Student: An arginine on a helix of our target, a bacterial helix-turn-helix transcriptional regulator, meets the starting nanobody through a salt bridge, hydrogen bonds and packing.

Target: MNRRSGCKDARFSVLTPRERDVMAYVAMGKPNKIIAAELGVSQRTIEAHRARIFQKMRVRNAVELARRLLAP

Starting nanobody, numbered sequentially: EVQLVESGGGQVETGGSLRLSCQASGSTSSISWMAWFRQRPGKEREFVATILWRSGSTTYGSSVKGRFTISRDNAKSTVYLQMNSLKPEDTAVYYCYAFSESSASWGQGTQVTVSS

Predicted complex (target, then binder):
Amino acid sequence: MNRRSGCKDARFSVLTPRERDVMAYVAMGKPNKIIAAELGVSQRTIEAHRARIFQKMRVRNAVELARRLLAP
Amino acid sequence: EVQLVESGGGQVETGGSLRLSCQASGSTSSISWMAWFRQRPGKEREFVATILWRSGSTTYGSSVKGRFTISRDNAKSTVYLQMNSLKPEDTAVYYCYAFSESSASWGQGTQVTVSS
Repeated sequence: MNRRSGCKDARFSVLTPRERDVMAYVAMGKPNKIIAAELGVSQRTIEAHRARIFQKMRVRNAVELARRLLAP
Repeated sequence: EVQLVESGGGQVETGGSLRLSCQASGSTSSISWMAWFRQRPGKEREFVATILWRSGSTTYGSSVKGRFTISRDNAKSTVYLQMNSLKPEDTAVYYCYAFSESSASWGQGTQVTVSS
């Protein structure tokens, strides 16, 4: 199944700009240490962002997050 | 909403190179990050490379790291994927993906075929 159309999700708009950046890495399966280094912040900060992203997107883990982002 | 158009796919020999392009249009000022995914025959779509729009930070899938380079031209809202040292296992449909403030968009895909 080939999907080209945009997918709107009201929960995307409740993410902060930083949360959207972090979500890119989390959804791709990157460990918190790598994300922290790439974004110049602590691992604790990434853990907090990760938790808020999961709550806001109503997913339990990175695999569910990835599926949500990649769904048509 | 963002519309994405890929180009640059084709057939190439093992060890060869290709450069894919993805032109974004529409609400491009709201783009947070862009990415390339691919779907190999009989497999699910898999992550290839991501570029964060503001910082320019990039990350790659383990199977392509060191061989592929994602880059951007913000003035043209265009993302590129330079693919070097291509292998038959890189044969796939390559998809451009844009994540914006309120939506996510896919391109139509461009076929890359690497012959032995």

What surrounds it?

Tutor: That is target R20, near the nonpolar F12, M23, A24 and L69. Every structure and binding effect here is a computed estimate, awaiting confirmation by experiment.

Student: The first design is F99->D, in the binder's CDR3. The phenylalanine packs against target F12, R20, M23 and L69.

Tutor: Predicted affinity is far lower, and no reliable pose emerges. Despite the nearby arginine, burying a carboxylate in this greasy pocket is probably costly. The start remains the incumbent, the best design so far, on which each new one builds.

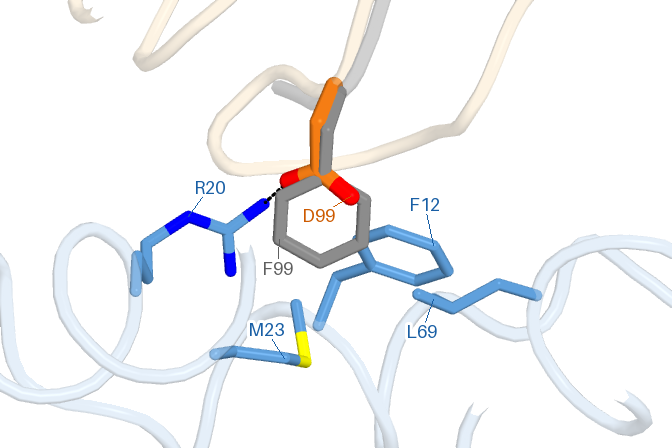
F99->D by target F12, R20, M23 and L69, with the old side chain gray, the new orange and target residues blue. Dashes in these pictures mark polar contacts in a single prediction; the text follows the consensus of the predictions, so the two can differ.

Student: What about S102->T? That CDR3 serine only grazes target K8, D9 and F12.

Tutor: The modelled interface improves, making this the incumbent. Threonine itself touches little, but binder E101 gains a backbone hydrogen bond to target F12 and packing on S13. The branched side chain may adjust the loop's shape.

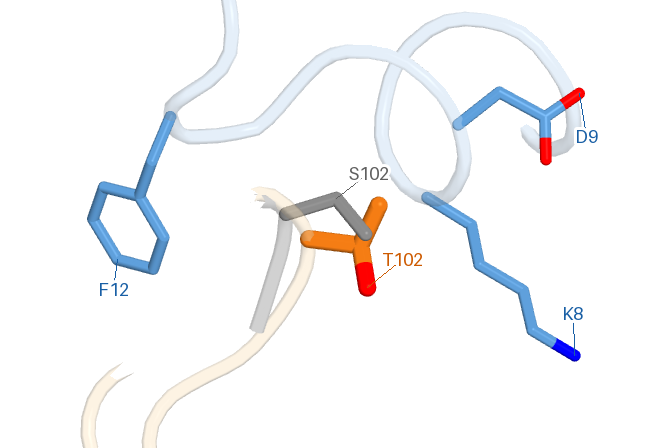
S102->T near target K8, D9 and F12.

Student: Next is T58->N/S100->T/A104->K. T58, in CDR2, brushes target E38; in CDR3, S100 brushes target F12 and A104 packs on it.

Tutor: This is expected to enhance affinity, and all three carry forward. K104 packs on target C7, F12 and L69, pairs backbones with C7, and hydrogen-bonds to the backbone of R68 and A71. Lysine suits the exposed carbonyls at a helix end, though its share cannot be separated from the other, peripheral substitutions.

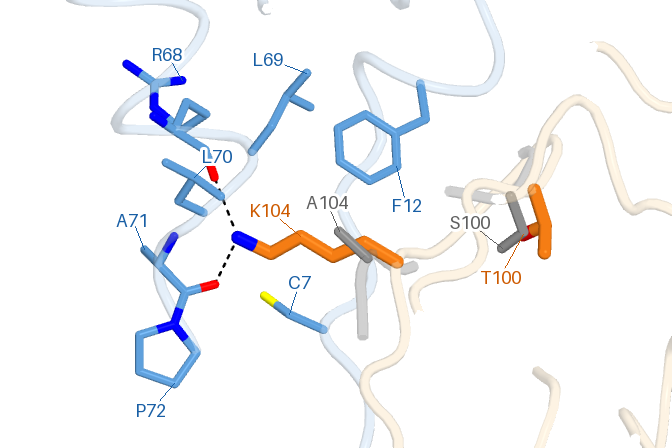
A104->K and S100->T with target C7, F12, R68, L69 and A71.

Student: And Y97->L/T102->S? In CDR3, Y97 packs on target L69 and hydrogen-bonds to its backbone, while T102 pairs backbones with target D9.

Tutor: It underperforms the incumbent in silico. S102 keeps the backbone bond, but L97 makes no lasting contact. Losing the ring may matter, as may undoing the earlier threonine substitution.

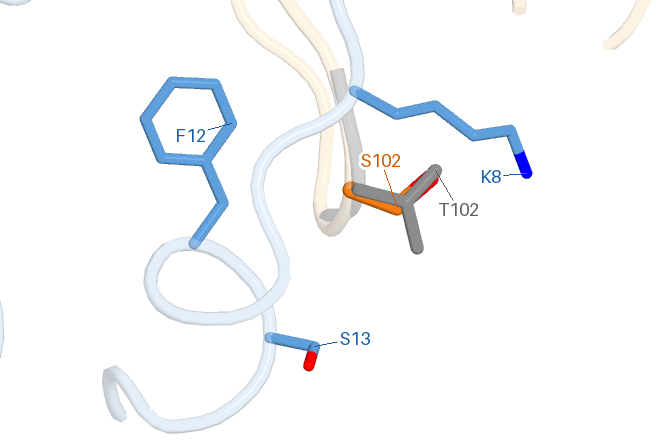
T102->S beside target K8, F12 and S13.

Student: How does L52->Q fare? This CDR2 leucine rests on target D21 and Y25.

Tutor: Predicted affinity is lower. Glutamine keeps both partners and adds a hydrogen bond to the D21 backbone, which perhaps fails to repay the cost of taking an amide out of water.

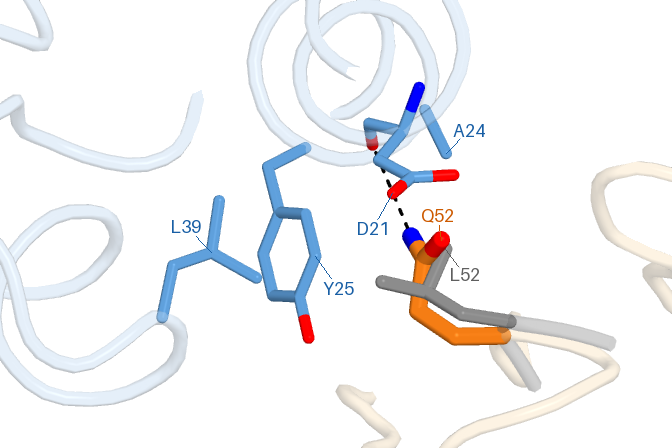
L52->Q with target D21, A24, Y25 and L39.

Student: Now F99->Y, where the ring sits among target F12, R20, M23 and L69.

Tutor: Predicted affinity is essentially unchanged, so the incumbent stays. Tyrosine keeps the same packing, while hydrogen bonds elsewhere come and go. The pocket seems to tolerate the hydroxyl without rewarding it.

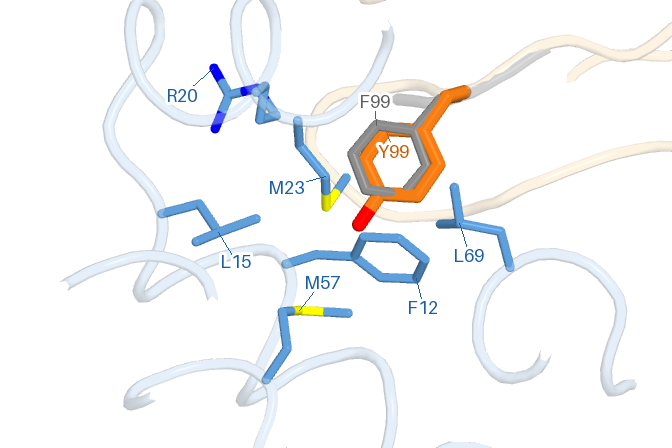
F99->Y among target F12, R20, M23 and L69.

Student: Consider L52->N/S103->F. L52 lies against target D21 and Y25, and S103, in CDR3, against target K8.

Tutor: The modelled interface deteriorates sharply. N52 hydrogen-bonds to D21 but leaves Y25, while F103 spreads over target G6, C7 and K8. Another amide at 52 fits the earlier loss, though the new ring could contribute.

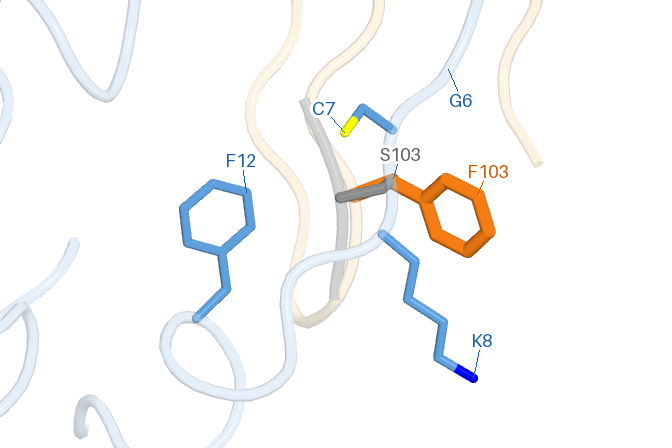
S103->F against target G6, C7, K8 and F12.

Student: What happens with S32->N? The CDR1 serine packs on target R20.

Tutor: That is expected to reduce affinity. Asparagine still packs on R20, so the contacts offer no clear explanation.

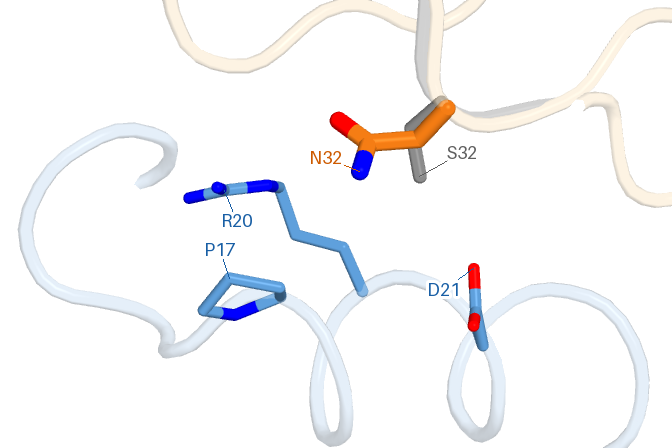
S32->N near target P17, R20 and D21.

Student: Then S32->F/F99->D/S105->N. S32 touches target R20, F99 fills the pocket by target F12, and S105, in CDR3, skims target S5 and G6.

Tutor: It underperforms badly in silico, with no dependable pose. Aspartate at 99 did this alone earlier, so we learn little about its companions.

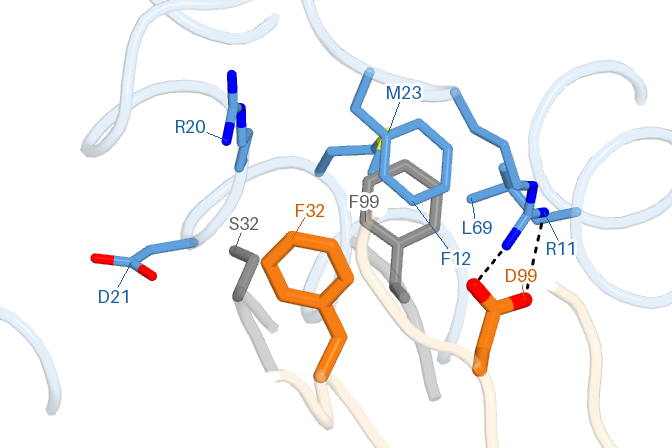
F99->D and S32->F with target F12, R20, D21, M23 and L69.

Student: In CDR2, take R54->H/S57->M/N58->Q. R54 lightly touches target P17, and the others lightly touch target Y25 and E38.

Tutor: The modelled interface is about as good as before, and the incumbent stands. M57 reaches target L39, H54 has no stable partner, and Q58 stays marginal. This rim appears permissive.

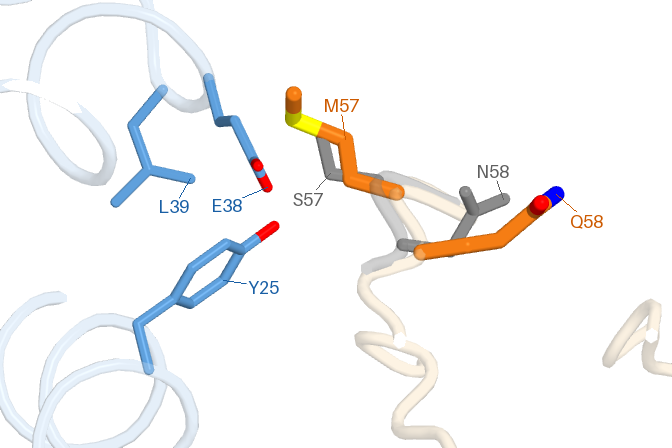
S57->M and N58->Q by target Y25, E38 and L39.

Student: What of L52->Y/K104->V? L52 packs on target D21 and Y25; K104 packs on target C7, F12 and L69, with hydrogen bonds to the C7, R68 and A71 backbones.

Tutor: Predicted affinity is much lower. The pose shifts, V104 retains only F12, and Y52 lies on target A24 and Y25, bonding to the latter's backbone. The bulkier tyrosine may displace the binder, but neither substitution is isolated.

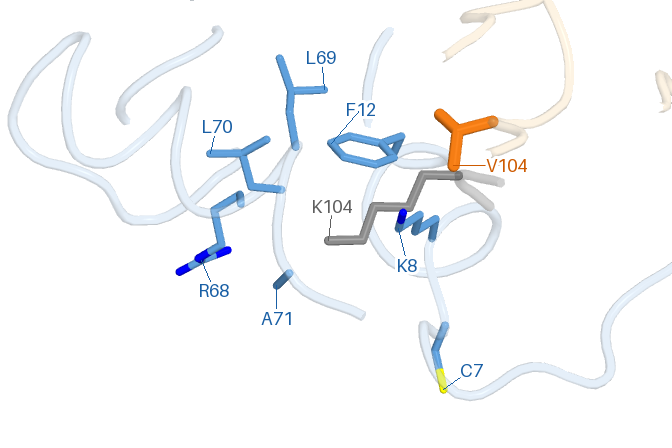
K104->V with target C7, F12, R68, L69 and A71.

Student: In CDR1 comes S32->T/W33->F. S32 contacts target R20; W33 hydrogen-bonds to that residue's backbone and packs on target A24 and L69.

Tutor: This is expected to reduce affinity greatly, and the pose is uncertain. Phenylalanine lacks the indole NH that donates the bond, a plausible cause, although threonine may also fit poorly.

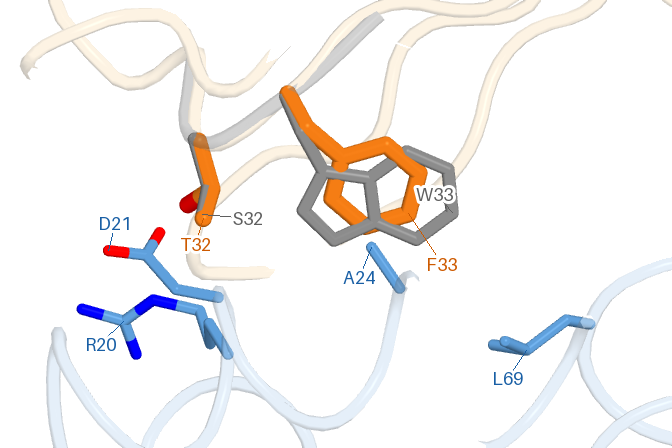
W33->F and S32->T, overlaid on the earlier pose, by target R20, D21, A24 and L69.

Student: And S32->F/F99->M/T102->V? S32 meets target R20, F99 meets target F12, R20, M23 and L69, and T102 bonds to the target D9 backbone.

Tutor: Here the modelled interface deteriorates markedly. The pose moves, M99 keeps only F12 and L69, V102 merely packs on D9, and binder W33 loses its R20 bond. F32 still touches R20 and might crowd it, but the blame could be shared.

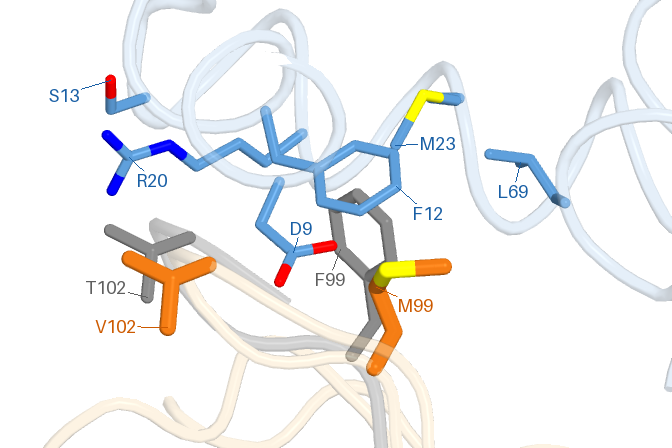
F99->M and T102->V with target D9, F12, R20, M23 and L69.

Student: Suppose Y97->F/F99->M. Y97 packs on and hydrogen-bonds to target L69, which F99 also touches, along with F12, R20 and M23.

Tutor: It roughly ties the incumbent in silico and is not kept. F97 only grazes L69, and M99 packs on F12 and M23. So the Y97 hydroxyl looks dispensable here, and methionine alone is unlikely to explain the previous loss.

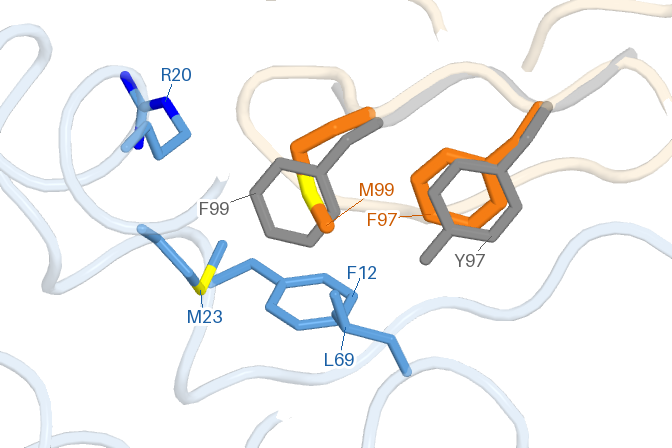
F99->M and Y97->F among target F12, R20, M23 and L69.

Student: What does W33->L do? The indole bonds to the target R20 backbone and covers A24 and L69.

Tutor: Predicted affinity is far lower. Leucine holds only A24, and binder T59 loses its contacts with target Y25, M28 and K30. This lone substitution suggests that tryptophan's breadth and hydrogen bond help seat the neighbouring loop too.

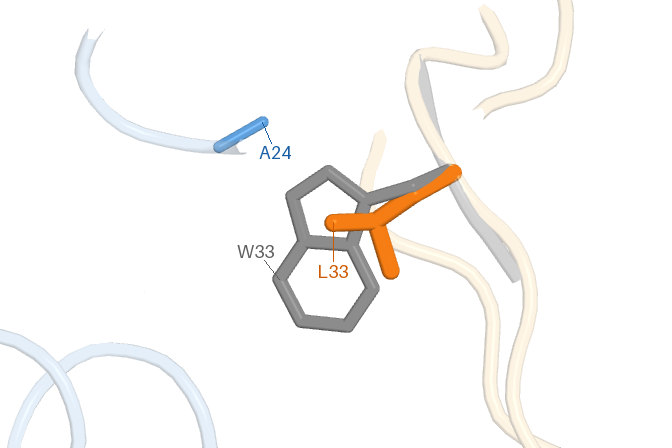
W33->L by target A24, with the old binder overlaid on the new pose.

Student: Next, T50->V/F99->L. T50, in CDR2, scarcely reaches target A24 and M28; F99 packs on target F12, R20, M23 and L69.

Tutor: It outperforms in silico and becomes the incumbent. V50 packs on M28, L99 keeps F12, R20 and M23, and binder S32 regains a hydrogen bond to R20. Trading a hydroxyl for a methyl should suit methionine, and leucine keeps the pocket nonpolar; either could drive the gain.

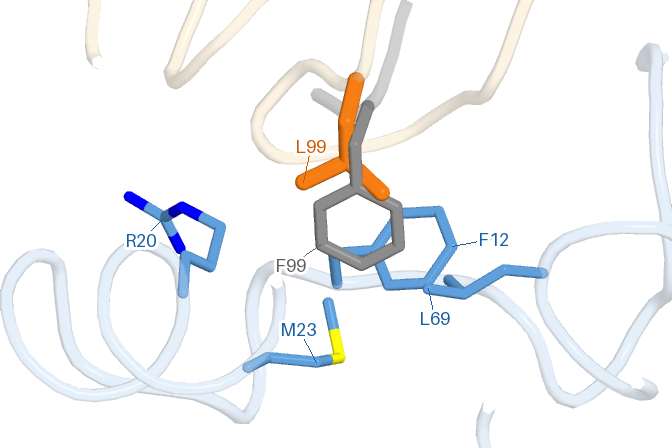
F99->L among target F12, R20, M23 and L69.

Student: How about T59->S/K104->T? T59, in CDR2, packs on target Y25, M28 and K30 and hydrogen-bonds to K30 and E38. K104 touches target F12 and bonds to the R68 and A71 backbones.

Tutor: Predicted affinity hardly moves, leaving the incumbent in place. S59 keeps Y25 and the K30 bond, and T104 keeps only F12. Binder S57 gains a bond to Y25, which may compensate, but lysine's bonds appear less necessary than they first looked.

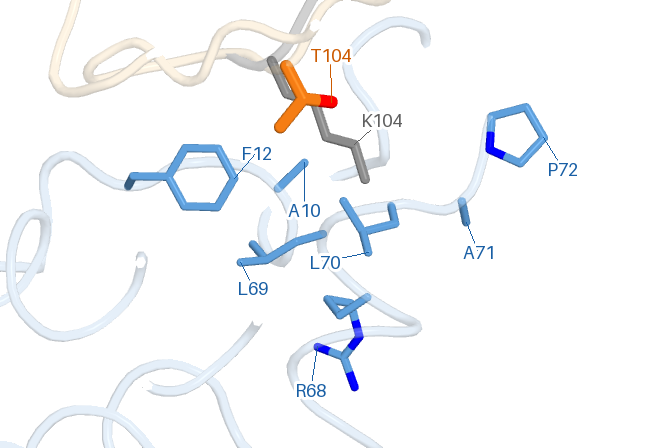
K104->T near target F12, R68, L69 and A71.

Student: Take W33->Y/V50->L/S103->I. W33 bonds to the target R20 backbone and packs on A24 and L69, V50 packs on target M28, and S103 grazes target F12.

Tutor: The modelled interface deteriorates severely. Y33 packs on A24 and M28 without the R20 bond, L50 spreads across A24, Y25 and M28, and I103 finds no steady partner. Binder S32 also loses R20. Tryptophan's removal is the likeliest cause, given W33->L, though the others may contribute.

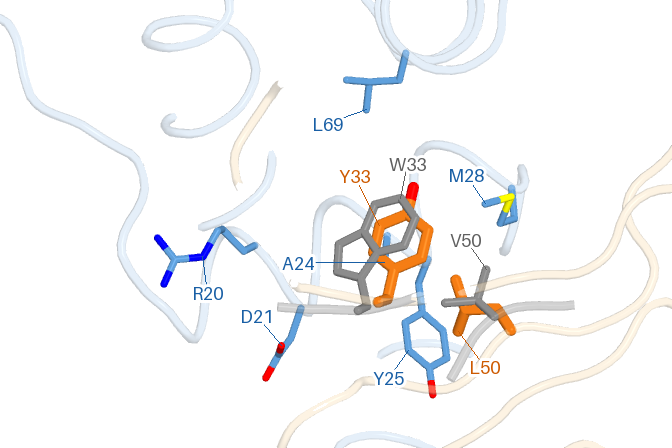
W33->Y and V50->L with target R20, A24, Y25, M28 and L69.

Student: Which design leads overall?

Tutor: The one carrying T50->V/T58->N/F99->L/S100->T/S102->T/A104->K. Its predicted affinity is far higher than the start's, with a confidently modelled interface.

Its sequence: EVQLVESGGGQVETGGSLRLSCQASGSTSSISWMAWFRQRPGKEREFVAVILWRSGSNTYGSSVKGRFTISRDNAKSTVYLQMNSLKPEDTAVYYCYALTETSKSWGQGTQVTVSS

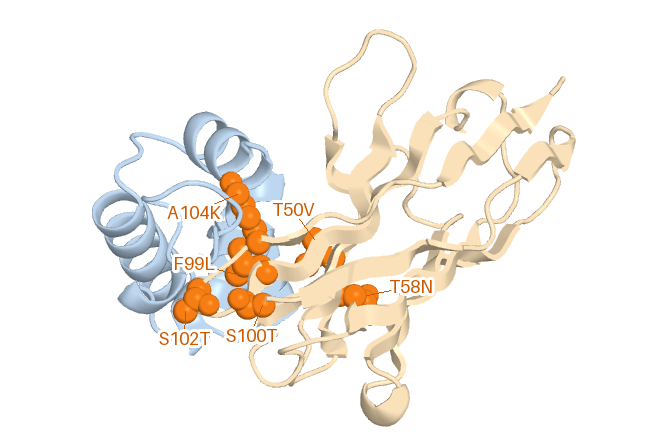
The final complex, with the target pale blue, the binder pale orange and substituted side chains as orange spheres.

Student: So what does this target want from a binder?

Tutor: The predictions favor tryptophan at binder 33, bonding to the target R20 backbone, with a small serine beside it at 32. Position 99 needs an uncharged, largely hydrophobic side chain against target F12 and M23. Leucine suits 52, against target Y25, and the best design places valine at 50, against target M28.

Around that core, the predictions favor a ring at binder 97 by target L69, threonine at 102, and lysine or possibly threonine at 104. Binder F37, F47 and W106 supply framework packing on target A27, M28 and L70, though none is varied here. Binder 54, 57 and 58 seem forgiving. Avoid aspartate at 99, amides at 52, enlarging 32 and replacing W33.